# Side-chain swaps in a minibinder against a nonstructural protein

The starting design is a 71-residue helical minibinder that lays its first helix across its target, a nonstructural protein or one domain of it.

Target sequence: MPKTNNSQSKIMLDAYFKFRSSLPDRDEDGRPYKKSFKTTEDIAADLATMVVIDFSDIVTYMQQHDYVLATQPDGTIAWAIWEKMVDI

Starting design: SEEAAALTLNFVQKNREAVLSGDERALRRMYRIFRKKITVEDLREFFEAFRSALKPGVVEFLEKLIELMAQ

Predicted starting complex, target first:
Amino acid sequence: MPKTNNSQSKIMLDAYFKFRSSLPDRDEDGRPYKKSFKTTEDIAADLATMVVIDFSDIVTYMQQHDYVLATQPDGTIAWAIWEKMVDI
Amino acid sequence: SEEAAALTLNFVQKNREAVLSGDERALRRMYRIFRKKITVEDLREFFEAFRSALKPGVVEFLEKLIELMAQ
Repeated sequence: MPKTNNSQSKIMLDAYFKFRSSLPDRDEDGRPYKKSFKTTEDIAADLATMVVIDFSDIVTYMQQHDYVLATQPDGTIAWAIWEKMVDI
Repeated sequence: SEEAAALTLNFVQKNREAVLSGDERALRRMYRIFRKKITVEDLREFFEAFRSALKPGVVEFLEKLIELMAQ
């Protein structure tokens, strides 16, 4: 199964992050987005049920959209992501 | 279309096993959601643009969904 090209990667990453933010945020009902920590590998794994996306495309996307890496208490480094809770 | 990509990704992520196994109840549930939000033309456009990059199980599931929406 071939990897996505750059255009396909952008579309799928835009879809994945449609309900996610690089900063704390609230939905229209005032509910706070849930803070989560995901590595580049975690993001790729979330998408892998559907498509294979290059790690470099993910890193580039995260940097271009102002996501930041955070060091967790156990020393793990991951992207800090705030997720809107959606009922689908 | 961008909405078709987002709806498909969200459904597949929440229903991995059902989609990959071709579960008919999951297919009907997806149909009920999608028919209210996008046209079959929007879904076909997404599918044709991504067919070569999608996992085979997802390809098969979307083919069935397109068939249902086209009725």

On binder helix 1, Leu9 sits among target Met12, Ala15, Tyr16, Leu47 and Met50, while Arg16 pairs with target Asp46. From helix 3, binder Phe46 and Phe50 meet target Met12, and the following loop lies against target Met50.

All structures and outcomes here are computed rather than measured, with each effect drawn from a comparison of predicted interfaces. Every mutant is built on the best design so far, the incumbent, and its swaps are kept only if it ranks higher.

## Arginine 16 to glutamate

Predicted binding after this swap moves neither up nor down. Glu16 still rests on target Thr49 but gives up arginine's hydrogen bond to it and the salt bridge to target Asp46. Those polar links appear dispensable in the starting design.

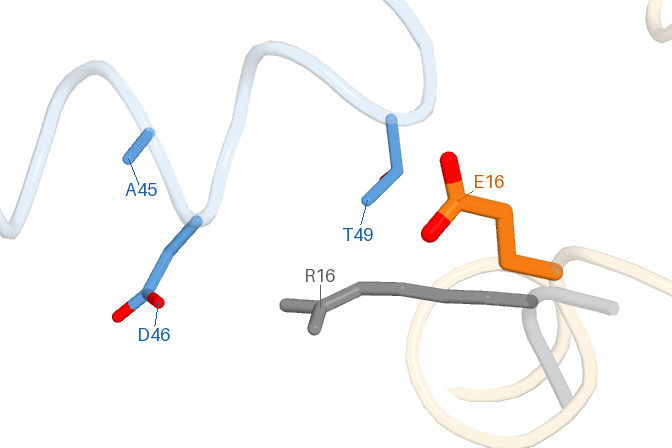
Arginine 16 to glutamate, with the old side chain gray, the new one orange, and target Ala45, Asp46 and Thr49 blue. Dashes in these pictures mark polar contacts in a single prediction; only those that persist from model to model count as bonds in the text.

## Leucine 9 to phenylalanine

Versus the incumbent, this mutant is probably the weaker binder. The ring trades target Ala15 for Asp46, and binder Arg16 loses its salt bridge and hydrogen bond. A rigid aromatic group may be too bulky for this hydrophobic site.

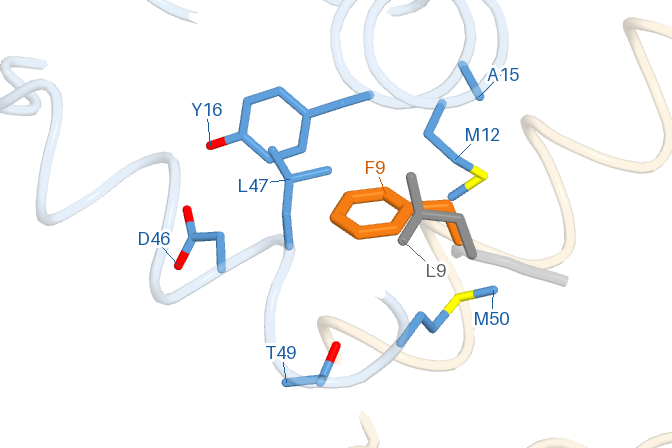
Leucine 9 to phenylalanine among target Met12, Ala15, Tyr16, Asp46, Leu47 and Met50.

## Phenylalanine 46 to tryptophan

With this swap in helix 3, the target is expected to find the binder an unchanged partner. Trp46 keeps target Met50 but leaves Met12, and binder Arg16 loses its salt bridge, apparently at little cost.

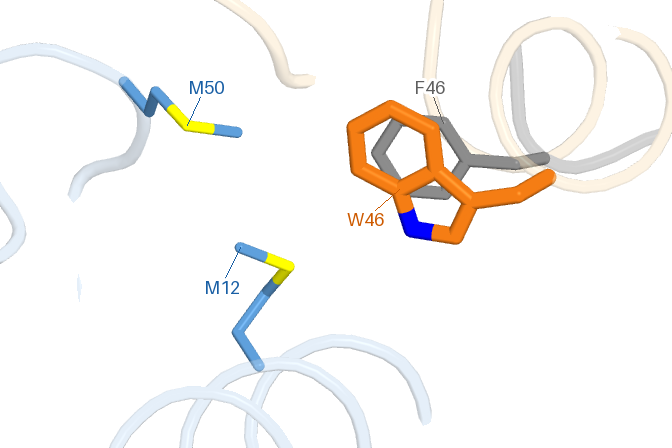
Phenylalanine 46 to tryptophan beside target Met12 and Met50.

## Asparagine 10 to glutamate

The modeled complex suggests that this helix 1 swap greatly tightens binding. Asn10 only grazes target Ile88, whereas Glu10 lies against target Phe19 and forms a salt bridge with Arg20. Binder Ala6 also gains target Phe19, and binder Leu7 reaches target Ile88. The longer, negatively charged side chain probably anchors the helix to a previously unused positive charge. This mutant becomes the incumbent.

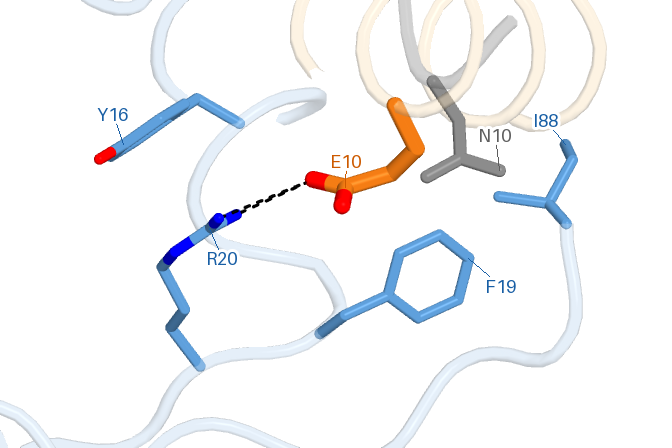
Asparagine 10 to glutamate near target Tyr16, Phe19, Arg20 and Ile88.

## Lysine 55 to asparagine

The predicted effect of this loop swap is to strengthen binding. Both residues touch target Met1 and share a backbone hydrogen bond with target Met50. Asn55, however, bonds to the target backbone at Thr49 instead of Ala48, and leans on Met50 instead of Thr49. A short amide may suit this backbone better than a long, flexible lysine. Asn55 is carried forward.

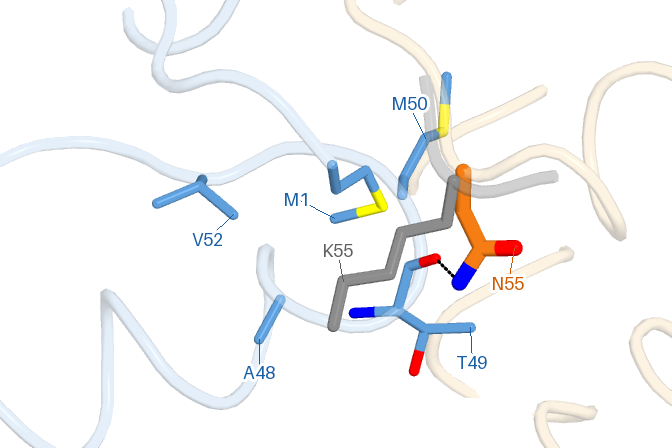
Lysine 55 to asparagine near target Met1, Ala48, Thr49 and Met50.

## Leucine 9 to tryptophan and leucine 20 to serine

Together these swaps are a probable impairment, and a large one. Trp9 exchanges target Met12 for Asp46, and Ser20 loses leucine's contact with target Thr49. Despite gains elsewhere, binder Ala6 parts from target Ala15, Lys18 and Phe19. Crowding at position 9 would agree with the phenylalanine result, but neither swap is tested alone.

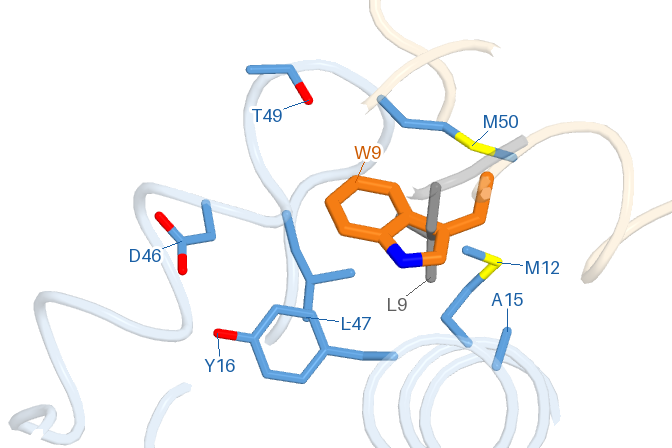
Leucine 9 to tryptophan among target Met12, Ala15, Tyr16, Asp46, Leu47 and Met50.

## Arginine 29 to lysine

Per the model, binding holds level after this helix 2 swap. Arg29 has no lasting contact with the target, and Lys29 merely brushes target Ile88. Keeping the charge at a peripheral site plausibly changes little.

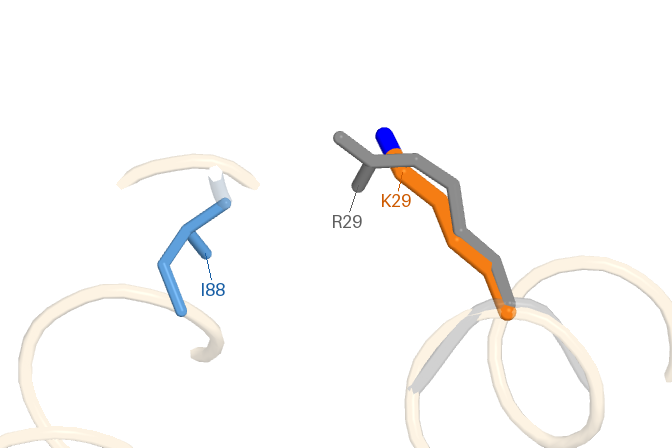
Arginine 29 to lysine near target Ile88.

## Glutamate 2 to arginine

This mutant probably binds as well as the incumbent. Glu2 skims target Asp14, Ala15 and Lys18, while Arg2 skims only Asp14. The tip of helix 1 seems too loosely engaged for a charge reversal to matter.

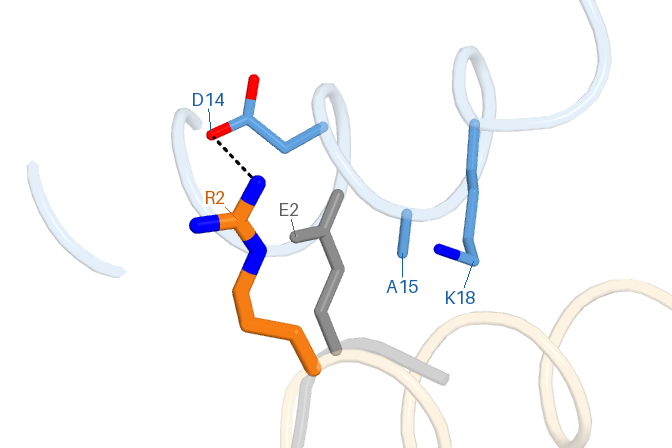
Glutamate 2 to arginine near target Asp14, Ala15 and Lys18.

## Valine 12 to tyrosine

With this swap, the target is predicted to find the binder a far looser partner. Val12 fits against target Thr49 and Met50. Tyr12 hydrogen bonds to both and reaches target Ala48, but binder Arg16 and Leu20 lose hold of Thr49, with Arg16 shifting to nearby target backbone. The ring probably displaces its helix 1 neighbors at a cost the new bonds cannot repay.

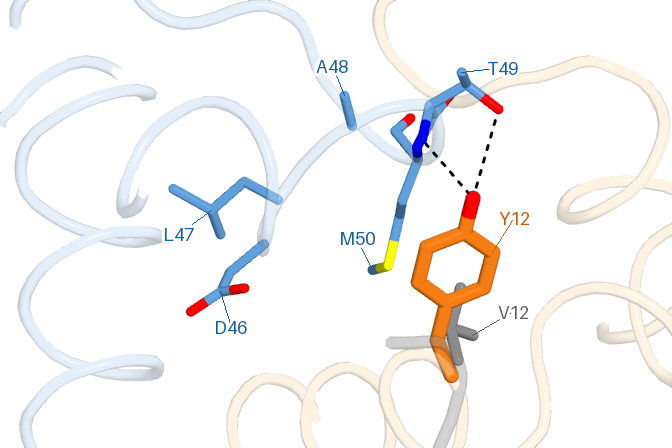
Valine 12 to tyrosine beside target Asp46, Ala48, Thr49 and Met50.

## Phenylalanine 11 to alanine

The modeled complex indicates that this swap loosens binding. Both residues touch target Ile88, while binder Val58 loses target Thr49 and other contacts form, so the contacts give no clear explanation. A methyl group may simply cover Ile88 less well than a ring.

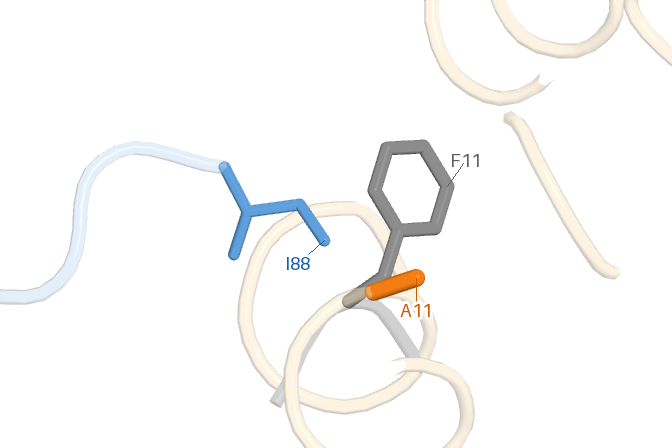
Phenylalanine 11 to alanine beside target Ile88.

## Leucine 9 to valine and glutamine 13 to leucine

What this pair does to predicted binding is strengthen it. Val9 releases target Met12 but retains Ala15, Tyr16, Leu47 and Met50. Leu13 rests on target Asp46, as Gln13 does in the incumbent. A smaller residue with a more hydrophobic neighbor one turn away may seat the helix better, though the credit cannot be divided. Both swaps are kept.

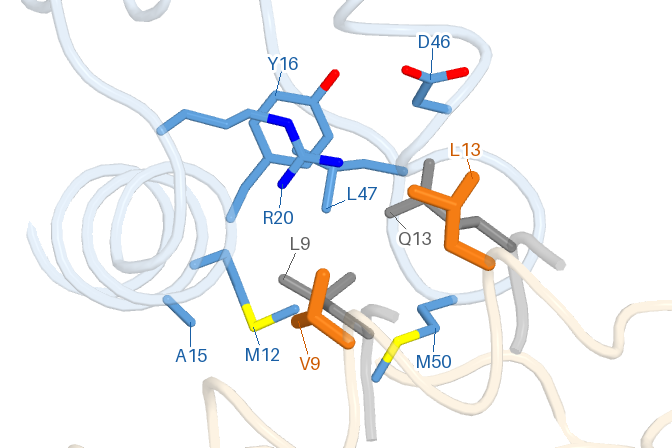
Leucine 9 to valine and glutamine 13 to leucine among target Met12, Ala15, Tyr16, Asp46, Leu47 and Met50.

## Alanine 6 to leucine

This swap is predicted to impair binding severely. Leu6 meets the same target residues as alanine, Ala15, Lys18 and Phe19, but contacts shift along the helix and binder Glu10 loses its salt bridge to target Arg20. The added bulk probably wedges the helix out of position.

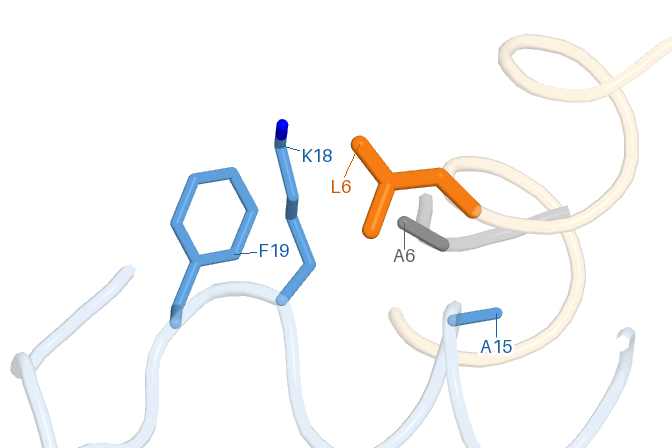
Alanine 6 to leucine against target Ala15, Lys18 and Phe19.

## Phenylalanine 50 to valine

Computed binding moves neither up nor down with this helix 3 swap. Val50 loses target Gln8 but keeps Ile11 and Met12, suggesting that a smaller hydrophobic group serves this patch adequately.

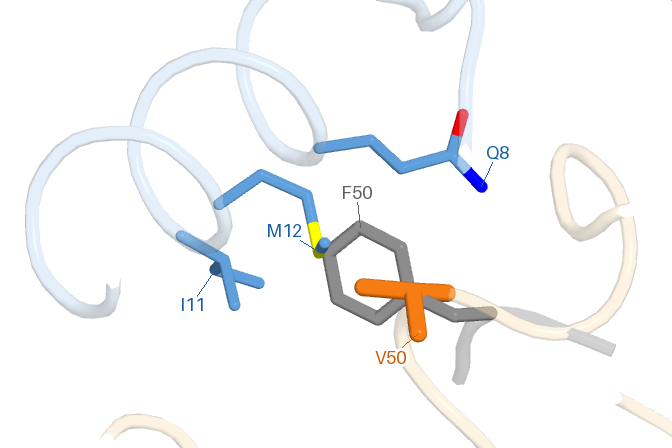
Phenylalanine 50 to valine beside target Gln8, Ile11 and Met12.

## Phenylalanine 50 to methionine

Versus the incumbent, this mutant is probably an equally good binder. The binder's new methionine covers target Gln8, Ile11 and Met12 as phenylalanine does, again implying that the ring is optional.

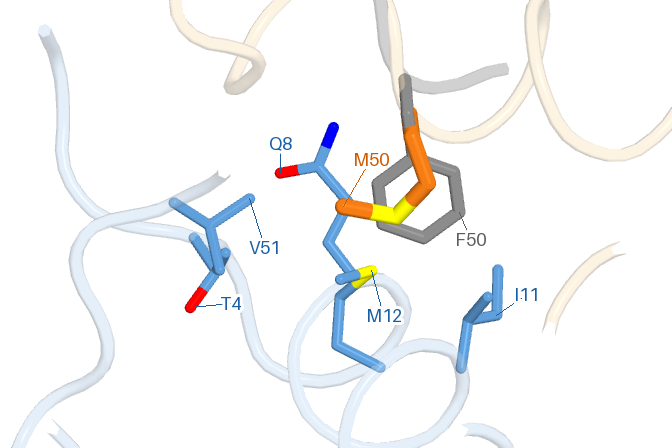
Phenylalanine 50 to methionine beside target Gln8, Ile11 and Met12.

## Leucine 7 to arginine and phenylalanine 50 to tyrosine

Given both swaps, the binder is expected to be a looser partner. Tyr50 preserves phenylalanine's contacts, but position 7 leaves target Ile88 for Phe19. Binder Lys14 also loses target Ile88 and its hydrogen bond to the backbone of target Val86. A poorer grip on the target's tail could explain the result, although neither swap is isolated.

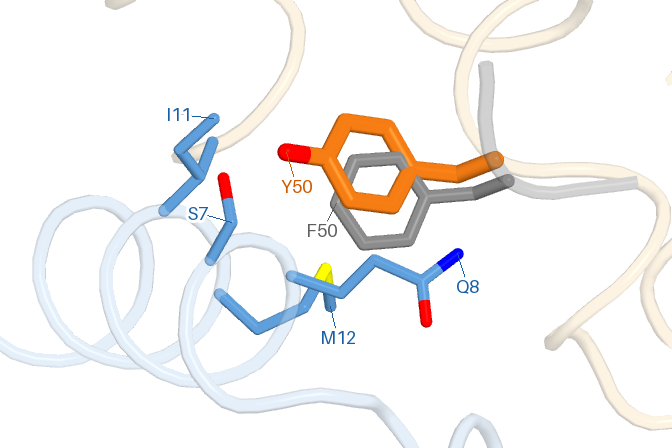
Phenylalanine 50 to tyrosine beside target Ser7, Gln8, Ile11 and Met12.

## Alanine 5 to isoleucine

The modeled complex suggests that this swap does not change binding. Ile5 settles against target Ala15, which alanine hardly reaches, but the extra contact seems to add little.

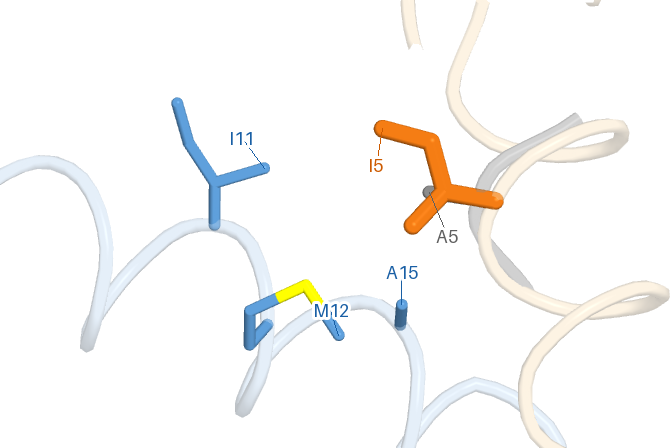
Alanine 5 to isoleucine near target Ile11, Met12 and Ala15.

## Valine 12 to isoleucine

This swap leaves predicted binding as it is. Ile12 keeps valine's contacts with target Thr49 and Met50. The site apparently has room for another carbon on a branched side chain, though not for tyrosine's ring.

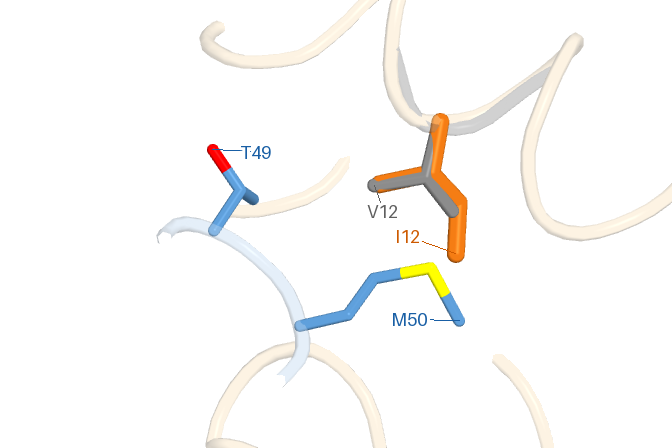
Valine 12 to isoleucine against target Thr49 and Met50.

## Valine 9 to threonine

This swap is a probable wash. Thr9 holds target Tyr16 and Met50 while losing Ala15 and Leu47. Threonine is polar but shaped like valine, so size may matter more here than strict hydrophobicity.

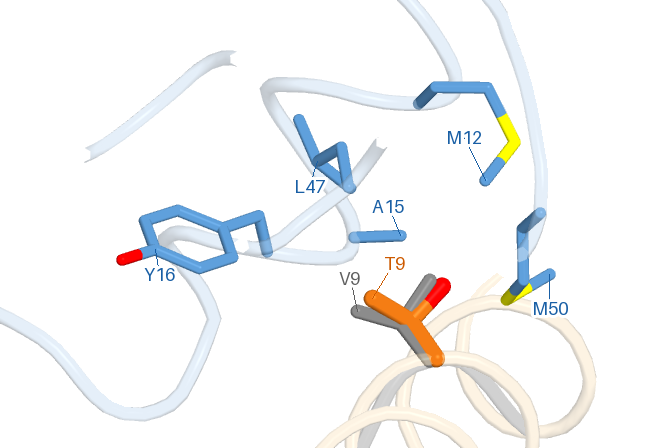
Valine 9 to threonine among target Ala15, Tyr16, Leu47 and Met50.

## The final design and what the target favors

The best design is the incumbent established by leucine 9 to valine and glutamine 13 to leucine, which also carries asparagine 10 to glutamate and lysine 55 to asparagine. Its interface is confidently modeled, and its predicted binding is far better than that of the start.

Final design: SEEAAALTVEFVLKNREAVLSGDERALRRMYRIFRKKITVEDLREFFEAFRSALNPGVVEFLEKLIELMAQ

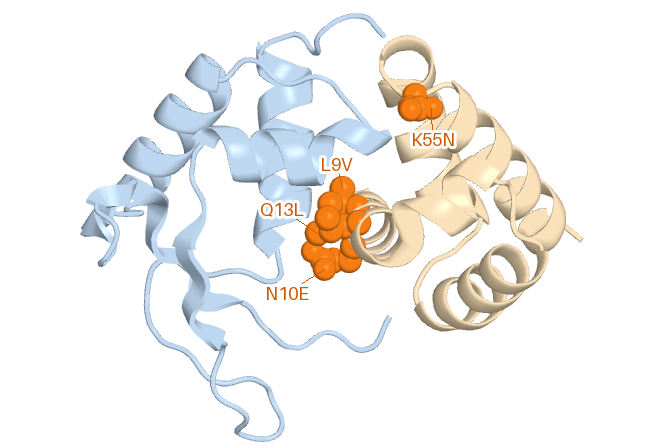
The whole final complex, with the target pale blue, the binder pale orange and the side chains that differ from the start as orange spheres.

The predictions favor an interface carried by binder helix 1, with glutamate at position 10 facing target Arg20. They prefer compact side chains along the contact face: alanine at 6, valine or threonine at 9 alongside leucine at 13, and valine or isoleucine at 12. Toward target Ile88, they favor a large hydrophobic group at binder position 11 and possibly leucine at 7. In the binder's loop, they prefer asparagine at 55, bonded to the backbone of target Thr49 and Met50.

Binder positions 2, 5, 16, 29 and 46 tolerate the swaps tried, and position 50 accepts valine or methionine. The main thing to avoid is excess bulk at binder positions 6, 9 and 12, where a much larger side chain is predicted to weaken binding even when it makes new contacts of its own.